Side-chain swaps in a nanobody designed against RecX

The target was the regulatory protein RecX from a Betaproteobacteria bacterium, and the binder was a 117-residue nanobody, numbered sequentially along its chain. All structures and binding effects reported here were computed, not measured.

Target sequence: MAGRRSHPGPAQHLDAPALKQKAIRLLARRDRSRAEMEHLLAGYCDDGGTLAALLDELQARGWLSEARLAAQLVHSRRSRSSAVRIRHELARRGLEPDVIAESTAGLEETDLTAALALWRRRFGQPAADRAERERQVRFLLNRGFGHGIALKVLRLADEPDDSGSGG

Starting nanobody: QVQLQESGGGLVQPGGSLRLSCAASGFTLREYIMRWYRQAPGEEREFVAFIVPFYDSTNYADSVKGRFTISRDNGKNTLYLQMNSLKPEDTAVYFCVALLDGGEESWGQGTQVTVSS

Structure prediction before any mutation:
């Protein structure tokens, strides 16, 4: 069994210049993780060292940037997802742990604001009964918000216009 | 000091043509990945076309393939998008984008293209 492939099949091997051109074309279309680039290019290059060196070069140039990809995903997901859910999605896409930690730093501090905005868009009015309240809680939990955040959103939604809570 | 300035947008009838320009300053655009994006009202930004550095290799979104042509004039440091056979669904703000060293993106201000009825 060959170590570089699990199955026999034709290889469309590219020489170094052609491999670089293909990598640049992939990155020119959109940002991608290093793991995604490795996966997309593996079938065109038998030598993992050559592929790694190419990706290092493109990363040093900044054309491959996990930080930029992470920032895009955080920005696009924040309106509908908790910090924990966003971090999990970044991990599923293969981004490095340091990149995930940096791109999501401090995001949990805004979870309540994000959850309230999401609740306002989806429901917009307090639950009329216990069944609806449970449904609203489950909705927020399904987006990765904690139970404490979800309950706080619902408490804020129940407050009357003249809430006199001085503290 | 990198700047991108788009021009050439406007109102055009279906089937018409426009040529967008993107003048670059502060860098040599032939050395960088250059893209056109567009954004229709209420939509996310959509990839339109790219040209890669040094090799003139290009690619297009399926929705514009055969109608749009990306090109550059290195003497003028300017990127172009020739848009032919325009359709109402091409109505959008079009952006020129450079992918700079260090991973920074430089975006132009955008130019409005409106294809009436």
């Amino acid at each position: 069994m060959a170590g570089r492939r699990s199955h026999p099949g034709p290889a469309q091997h590219l020489d170094a210049p052609a491999l670089k051109q293909k990598a640049i074309r992939l990155l020119a279309r959109r940002d991608r993780s290093r793991a995604e680039m490795e996966h997309l290019l593996a079938g065109y290059c038998d030598d993992g060292g050559t592929l790694a060196a190419l990706l290092d070069e493109l990363q040093a140039r900044g054309w491959l940037s996990e930080a930029r990809l992470a920032a895009q995903l955080v920005h696009s997901r924040r309106s509908r997802s908790s910090a924990v859910r966003i971090r999990h999605e970044l991990a599923r896409r293969g981004l490095e742990p340091d990149v995930i930690a940096e791109s999501t730093a401090g995001l949990e501090e805004t979870d309540l604001t994000a959850a309230l905005a999401l609740w306002r868009r989806r429901f917009g009015q307090p639950a009329a009964d216990r069944a609806e309240r449970e449904r609203q809680v489950r909705f927020l939990l399904n987006r990765g918000f904690g139970h404490g955040i979800a309950l706080k959103v619902l408490r804020l939604a129940d407050e009357p216009d003249d809430s006199g809570s001085g503290g | 000091q990198v700047q991108l300035q788009e021009s050439g947008g406007g109102l055009v009838q279906p089937g018409g043509s426009l040529r967008l320009s993107c003048a670059a300053s502060g860098f040599t655009l032939r050395e960088y990945i250059m893209r056109w994006y567009r954004q229709a009202p209420g939509e996310e930004r959509e990839f339109v076309a790219f040209i890669v550095p040094f090799y003139d290799s290009t690619n297009y979104a399926d929705s514009v393939k055969g109608r749009f042509t990306i090109s550059r004039d290195n003497g003028k440091n300017t990127l172009y998008l020739q848009m032919n056979s325009l359709k109402p669904e091409d109505t959008a703000v079009y952006f020129c984008v450079a992918l700079l060293d260090g991973g920074e993106e430089s975006w132009g201000q955008g130019t409005q293209v409106t294809v009436s009825s």

The site on RecX comprised helical residues K20, Q21, I24, R25, L27, A28, R29, R61 and R68, and loop residues R30, D31, G62, W63 and S65. The starting nanobody served as the initial running best.

(1) V52L+L99P+D101E. In CDR2, V52 lay against target I24. In CDR3, L99 contacted target W63 and R68, its backbone hydrogen-bonding to W63, and D101 formed a salt bridge with target R61. The swaps were predicted to be detrimental to binding and were dropped. No reliable pose emerged. Proline restricts the backbone and lacks an amide hydrogen, but its role was not isolated.

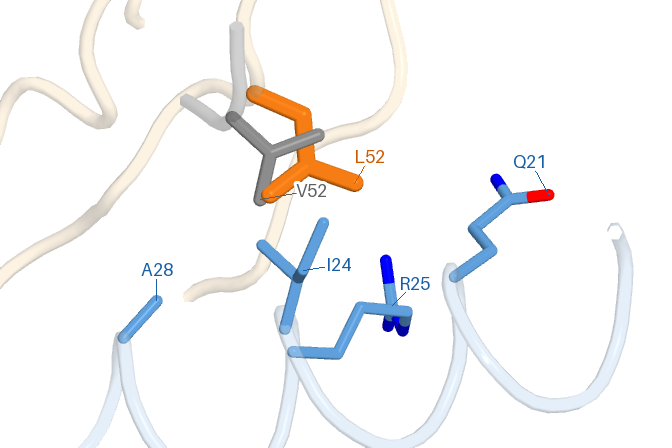
V52L near target I24 and R25, overlaid on the earlier pose, with the old side chain gray, the new one orange and target residues blue. Only one of the repeated predictions is pictured each time, with dashes for its possible hydrogen bonds; only those that persist from model to model count as bonds in the text.

(2) I33L+F50L+L99V. In CDR1, I33 met target I24, A28 and W63, while F50 in CDR2 covered target R25, A28 and R29. L99 adjoined target W63 and R68. Set against the running best, the variant showed inferior predicted binding and could not be placed confidently. All three swaps were hydrophobic, suggesting that shape mattered as well.

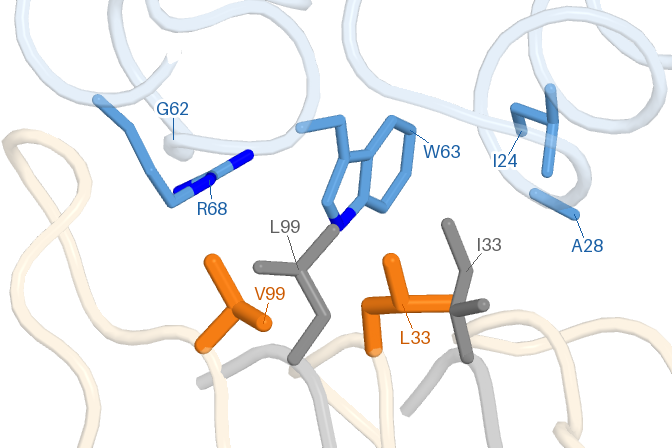
I33L and L99V with target I24, A28, W63 and R68.

(3) I33D+Y55W+L99I. Besides I33 and L99, both touching target W63, this variant altered Y55 in CDR2, which rested on target Q21. The swaps appeared to leave computed affinity lower, and the pose was uncertain. Burying aspartate among nonpolar groups may have been costly, although the other swaps could have contributed.

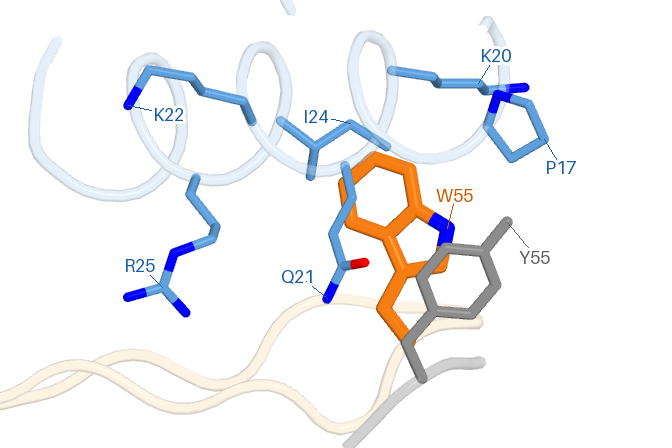
Y55W near target K20, Q21 and I24, overlaid on the earlier pose.

(4) E31D+V52T+D101R. The backbone of E31 in CDR1 hydrogen-bonded to target R61, D101 paired with the same arginine, and V52 touched target I24. Given these swaps, the variant was expected to surpass the running best, and it replaced it. T52 kept the I24 contact, binder D31 grazed target W63, and R101 only brushed R61. Binder F54 gained contact with target I24 and W63, and S57 with target R25. This added packing may have outweighed the lost salt bridge.

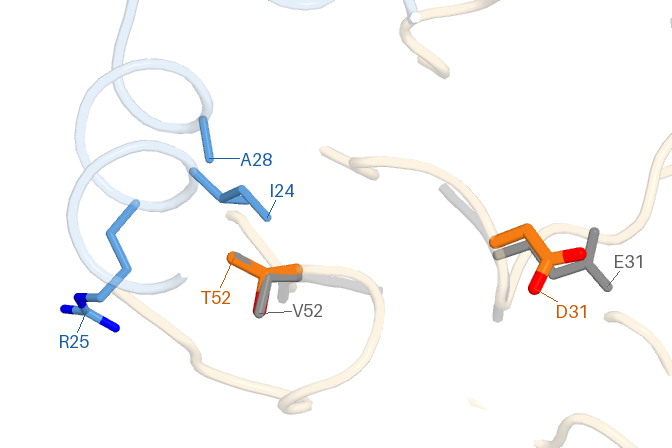
V52T and E31D, with target I24, R25 and A28.

(5) T52L+L99P+E105D. T52 contacted target I24 and L99 contacted target W63. In CDR3, E105 lay against target R68, near the like charge of target D31. With these swaps, the modelled complex seemed far more loosely bound and had no dependable pose. Leucine at 52 and proline at 99 again came together, so their effects could not be separated.

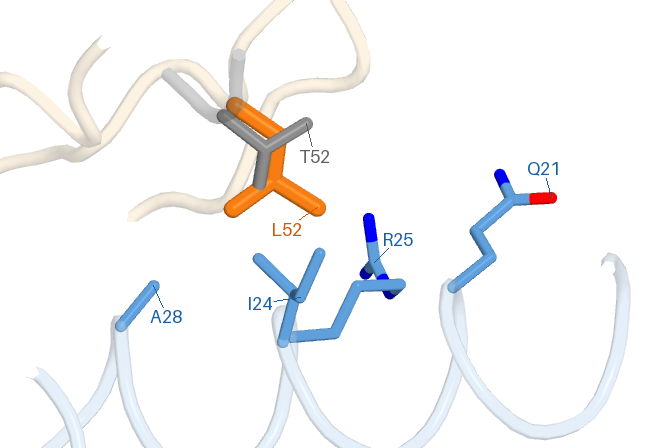
T52L near target I24 and R25, overlaid on the earlier pose.

(6) I33V+E105K. I33 sat against target I24, A28 and W63, and E105 between target D31 and R68. The predicted effect on binding was strongly negative, with no trustworthy pose. Valine may have underfilled the nonpolar patch, or lysine may have been repelled by R68.

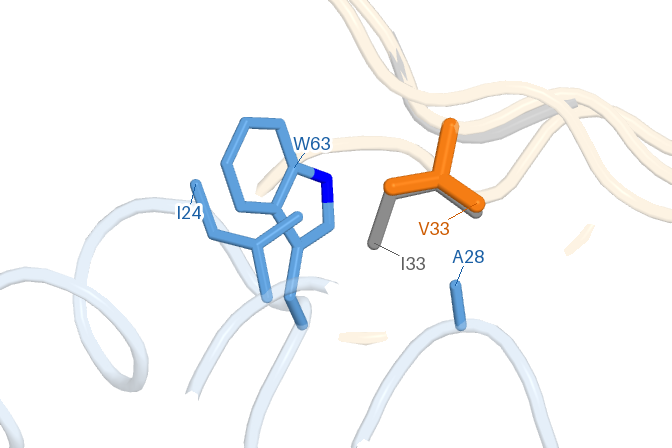
I33V with target I24, A28 and W63, overlaid on the earlier pose.

(7) S57A+L99I. S57 in CDR2 touched and hydrogen-bonded to target R25, while L99 did both with target W63. Relative to the running best, the pair was predicted to be highly detrimental, and the binder's position was unresolved. Alanine removed a hydroxyl and isoleucine moved a branch next to the backbone, either of which could have disturbed the fit.

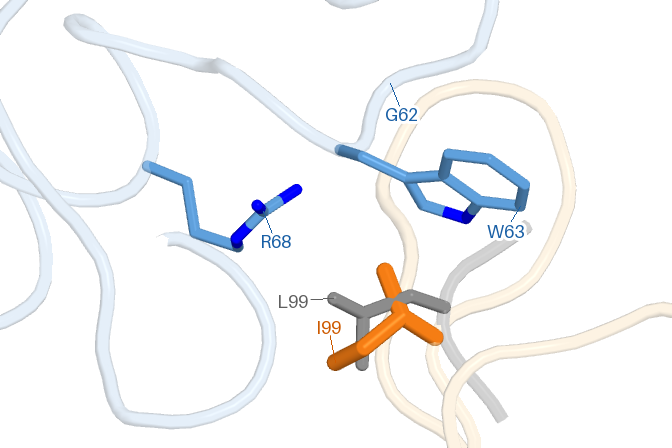
L99I with target G62, W63 and R68.

(8) S57G. This swap alone removed the serine side chain that engaged target R25. The variant's computed binding was inferior to that of the running best. G57 made only faint contact with R25, and the hydrogen bond was gone. The serine hydroxyl probably helped hold this arginine, consistent with the outcome of the variant containing S57A.

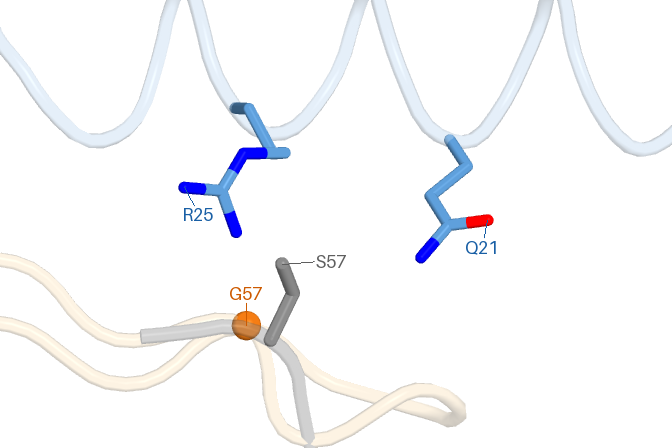
S57G with target Q21 and R25.

(9) R35D+E104N. Binder R35 in CDR1 hydrogen-bonded to the backbone of target L27 and A28, whereas E104 in CDR3 just reached target R68. The swaps left predicted affinity much lower and gave no credible pose. R35D was the likelier cause, since aspartate is short and cannot donate hydrogen bonds to backbone carbonyls, but it was not tested alone.

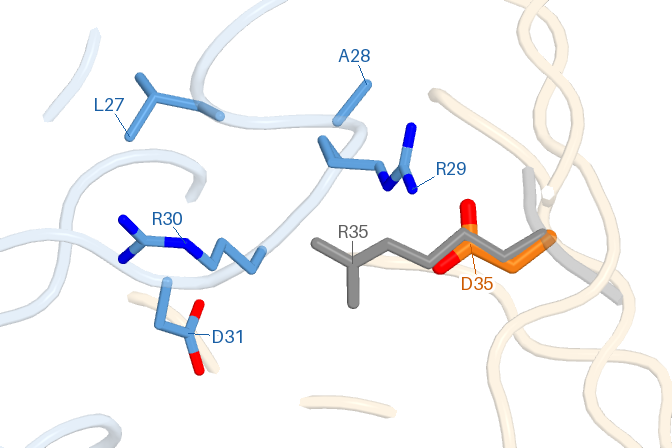
R35D near target L27, A28 and R30, overlaid on the earlier pose.

(10) T58S. In CDR2, T58 hydrogen-bonded to target R25 through its backbone. Given this swap, the variant was expected to bind more strongly and became the running best. S58 only skimmed R25, and binder R101 now lay near the like charge of target R61. These contacts did not explain the gain.

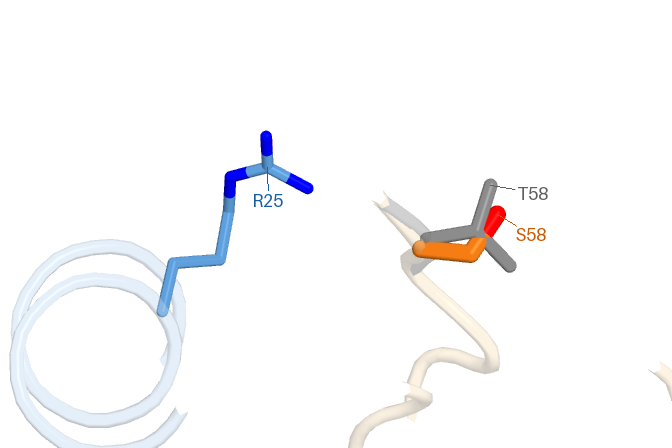
T58S with target R25.

(11) L100G+E105S. L100 in CDR3 lightly touched target R61 and G62, and E105 met target R68 close to target D31. With these swaps, the modelled complex seemed more tightly bound, and both were carried forward. G100 made light contacts extending to W63 and R68, while S105 grazed R68 without the charge conflict. The backbone hydrogen bond of binder D31 moved from target R61 to W63, and L99 lost its own to W63. I33 traded target I24 for L27, and P53 picked up I24. Less repulsion and a more flexible CDR3 may have let the binder resettle.

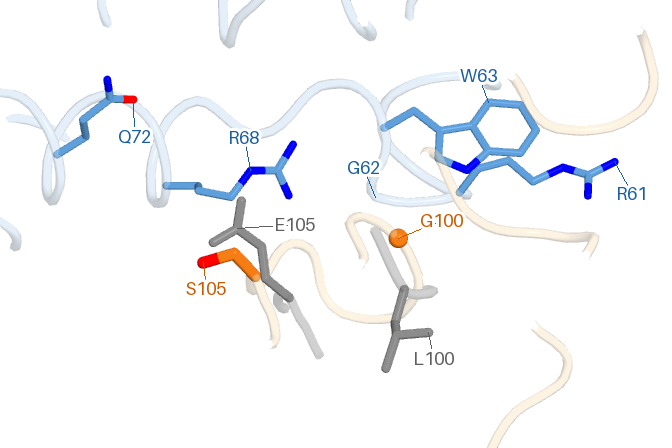
E105S and L100G with target R61, G62, W63 and R68.

(12) I33S. I33 now lay against target L27, A28 and W63. The computed effect of this single swap was strongly negative, and no convincing pose remained. A small polar side chain presumably left the patch unfilled. The earlier variants with leucine, aspartate or valine here, though confounded, also fitted a preference for isoleucine's size and shape.

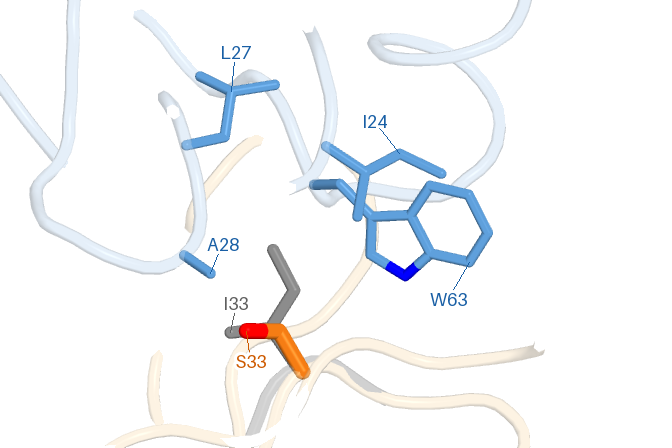
I33S with target I24, L27, A28 and W63, overlaid on the earlier pose.

(13) F50Y+G100A+R101Q. F50 covered target R25, A28 and R29, G100 skirted target R61 to W63 and R68, and R101 shared a backbone-to-backbone hydrogen bond with R61. The swaps were predicted to be very detrimental to binding. Y50 lost R25, A100 lost W63 and R68, and Q101 kept only slight contacts around R61. Binder D31 and S57 lost their hydrogen bonds, and I33 regained target I24 as P53 left it. The interface had apparently shifted, through no identifiable single swap.

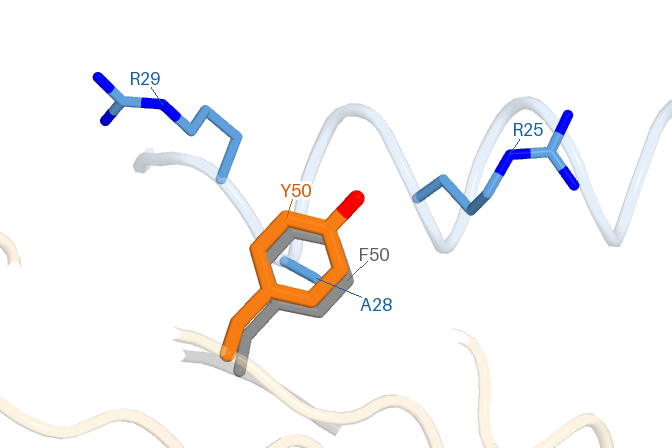
F50Y with target R25, A28 and R29.

(14) F54L+Y55F+E104H. In CDR2, F54 contacted target R61 and W63, and Y55 contacted target Q21 and I24. E104 was marginally in touch with target R68. Set against the running best, the variant showed superior predicted binding and took its place. L54 retained only W63, F55 and H104 kept their predecessors' partners, and binder F50 lost target R25. Dropping the tyrosine hydroxyl may have suited nonpolar I24, but the contacts offered no clear explanation.

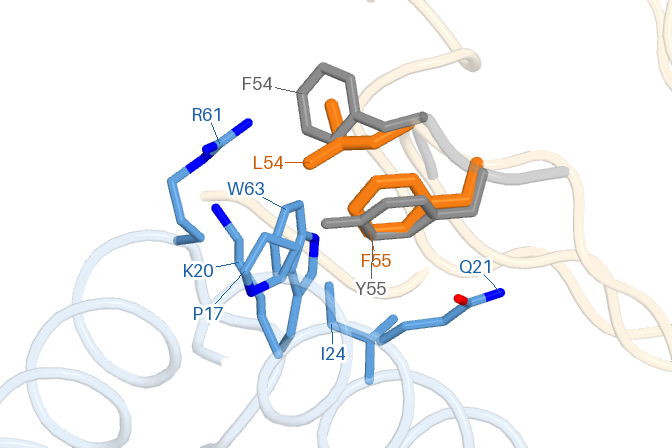
Y55F and F54L with target Q21, I24, R61 and W63.

(15) Y32N+T52V+R101L. Y32 in CDR1 brushed target W63, T52 met target I24 and R25, and R101 held its backbone bond to target R61. The swaps appeared to leave computed affinity far lower. N32 grazed R61 and W63, V52 lost R25, and L101 merely approached target A60. Binder D31 lost its bond to target W63, I33 lost target L27, and P53 lost target I24. Reversing V52T and replacing R101 may have undone part of the gain from variant 4.

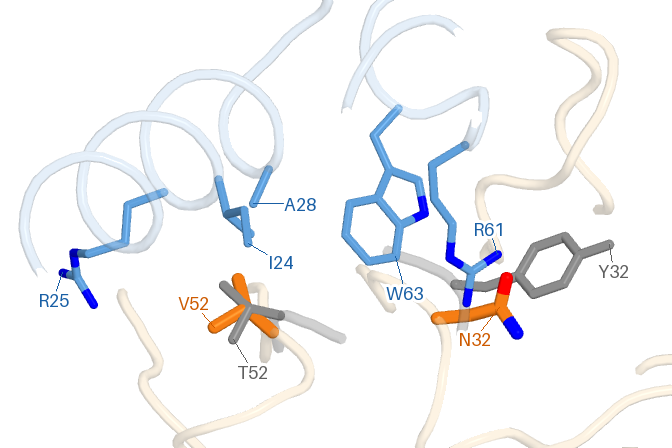
T52V and Y32N with target I24, R25, R61 and W63.

The best design overall was variant 14, carrying E31D+V52T+F54L+Y55F+T58S+L100G+D101R+E104H+E105S. It had a confidently modelled interface and was predicted to bind far better than the starting nanobody.

Final nanobody: QVQLQESGGGLVQPGGSLRLSCAASGFTLRDYIMRWYRQAPGEEREFVAFITPLFDSSNYADSVKGRFTISRDNGKNTLYLQMNSLKPEDTAVYFCVALGRGGHSSWGQGTQVTVSS

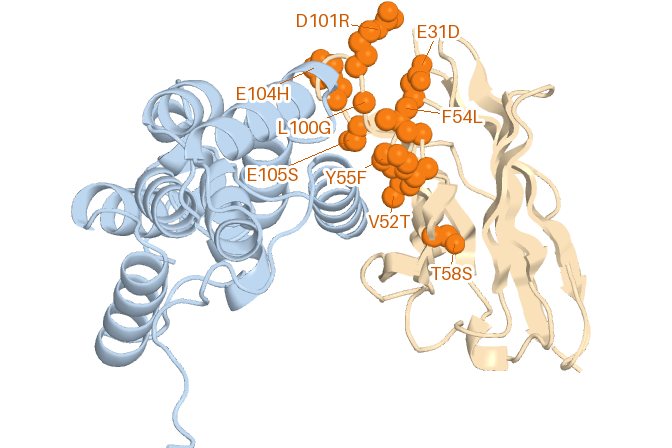
The whole final complex, with the target pale blue, the binder pale orange and side chains differing from the start as orange spheres.

The predictions favored close nonpolar cover of target I24, L27, A28 and W63, provided by binder I33, F50, P53, L54 and F55, with T52 alongside. They also favored a small hydrogen-bonding side chain at binder 57 for target R25, and a long donor, R35, for the target backbone at L27 and A28. Binder D31, R101 and G103 added backbone hydrogen bonds to target W63, R61, and S65 and R68, respectively, while L99 lay against R68. Glycine at 100 and a small neutral residue at 105 were favored as a pair.

The clearest changes to avoid were a small polar residue at binder 33 and loss of the serine at 57. Variants replacing R35, F50 or L99, or placing leucine at 52, also had weaker predicted binding, though always with other swaps present. Despite the site's many arginines, the predictions favored fit and backbone hydrogen bonds over acidic partners: the final design had fewer acidic residues than the start and no modelled salt bridge to the target.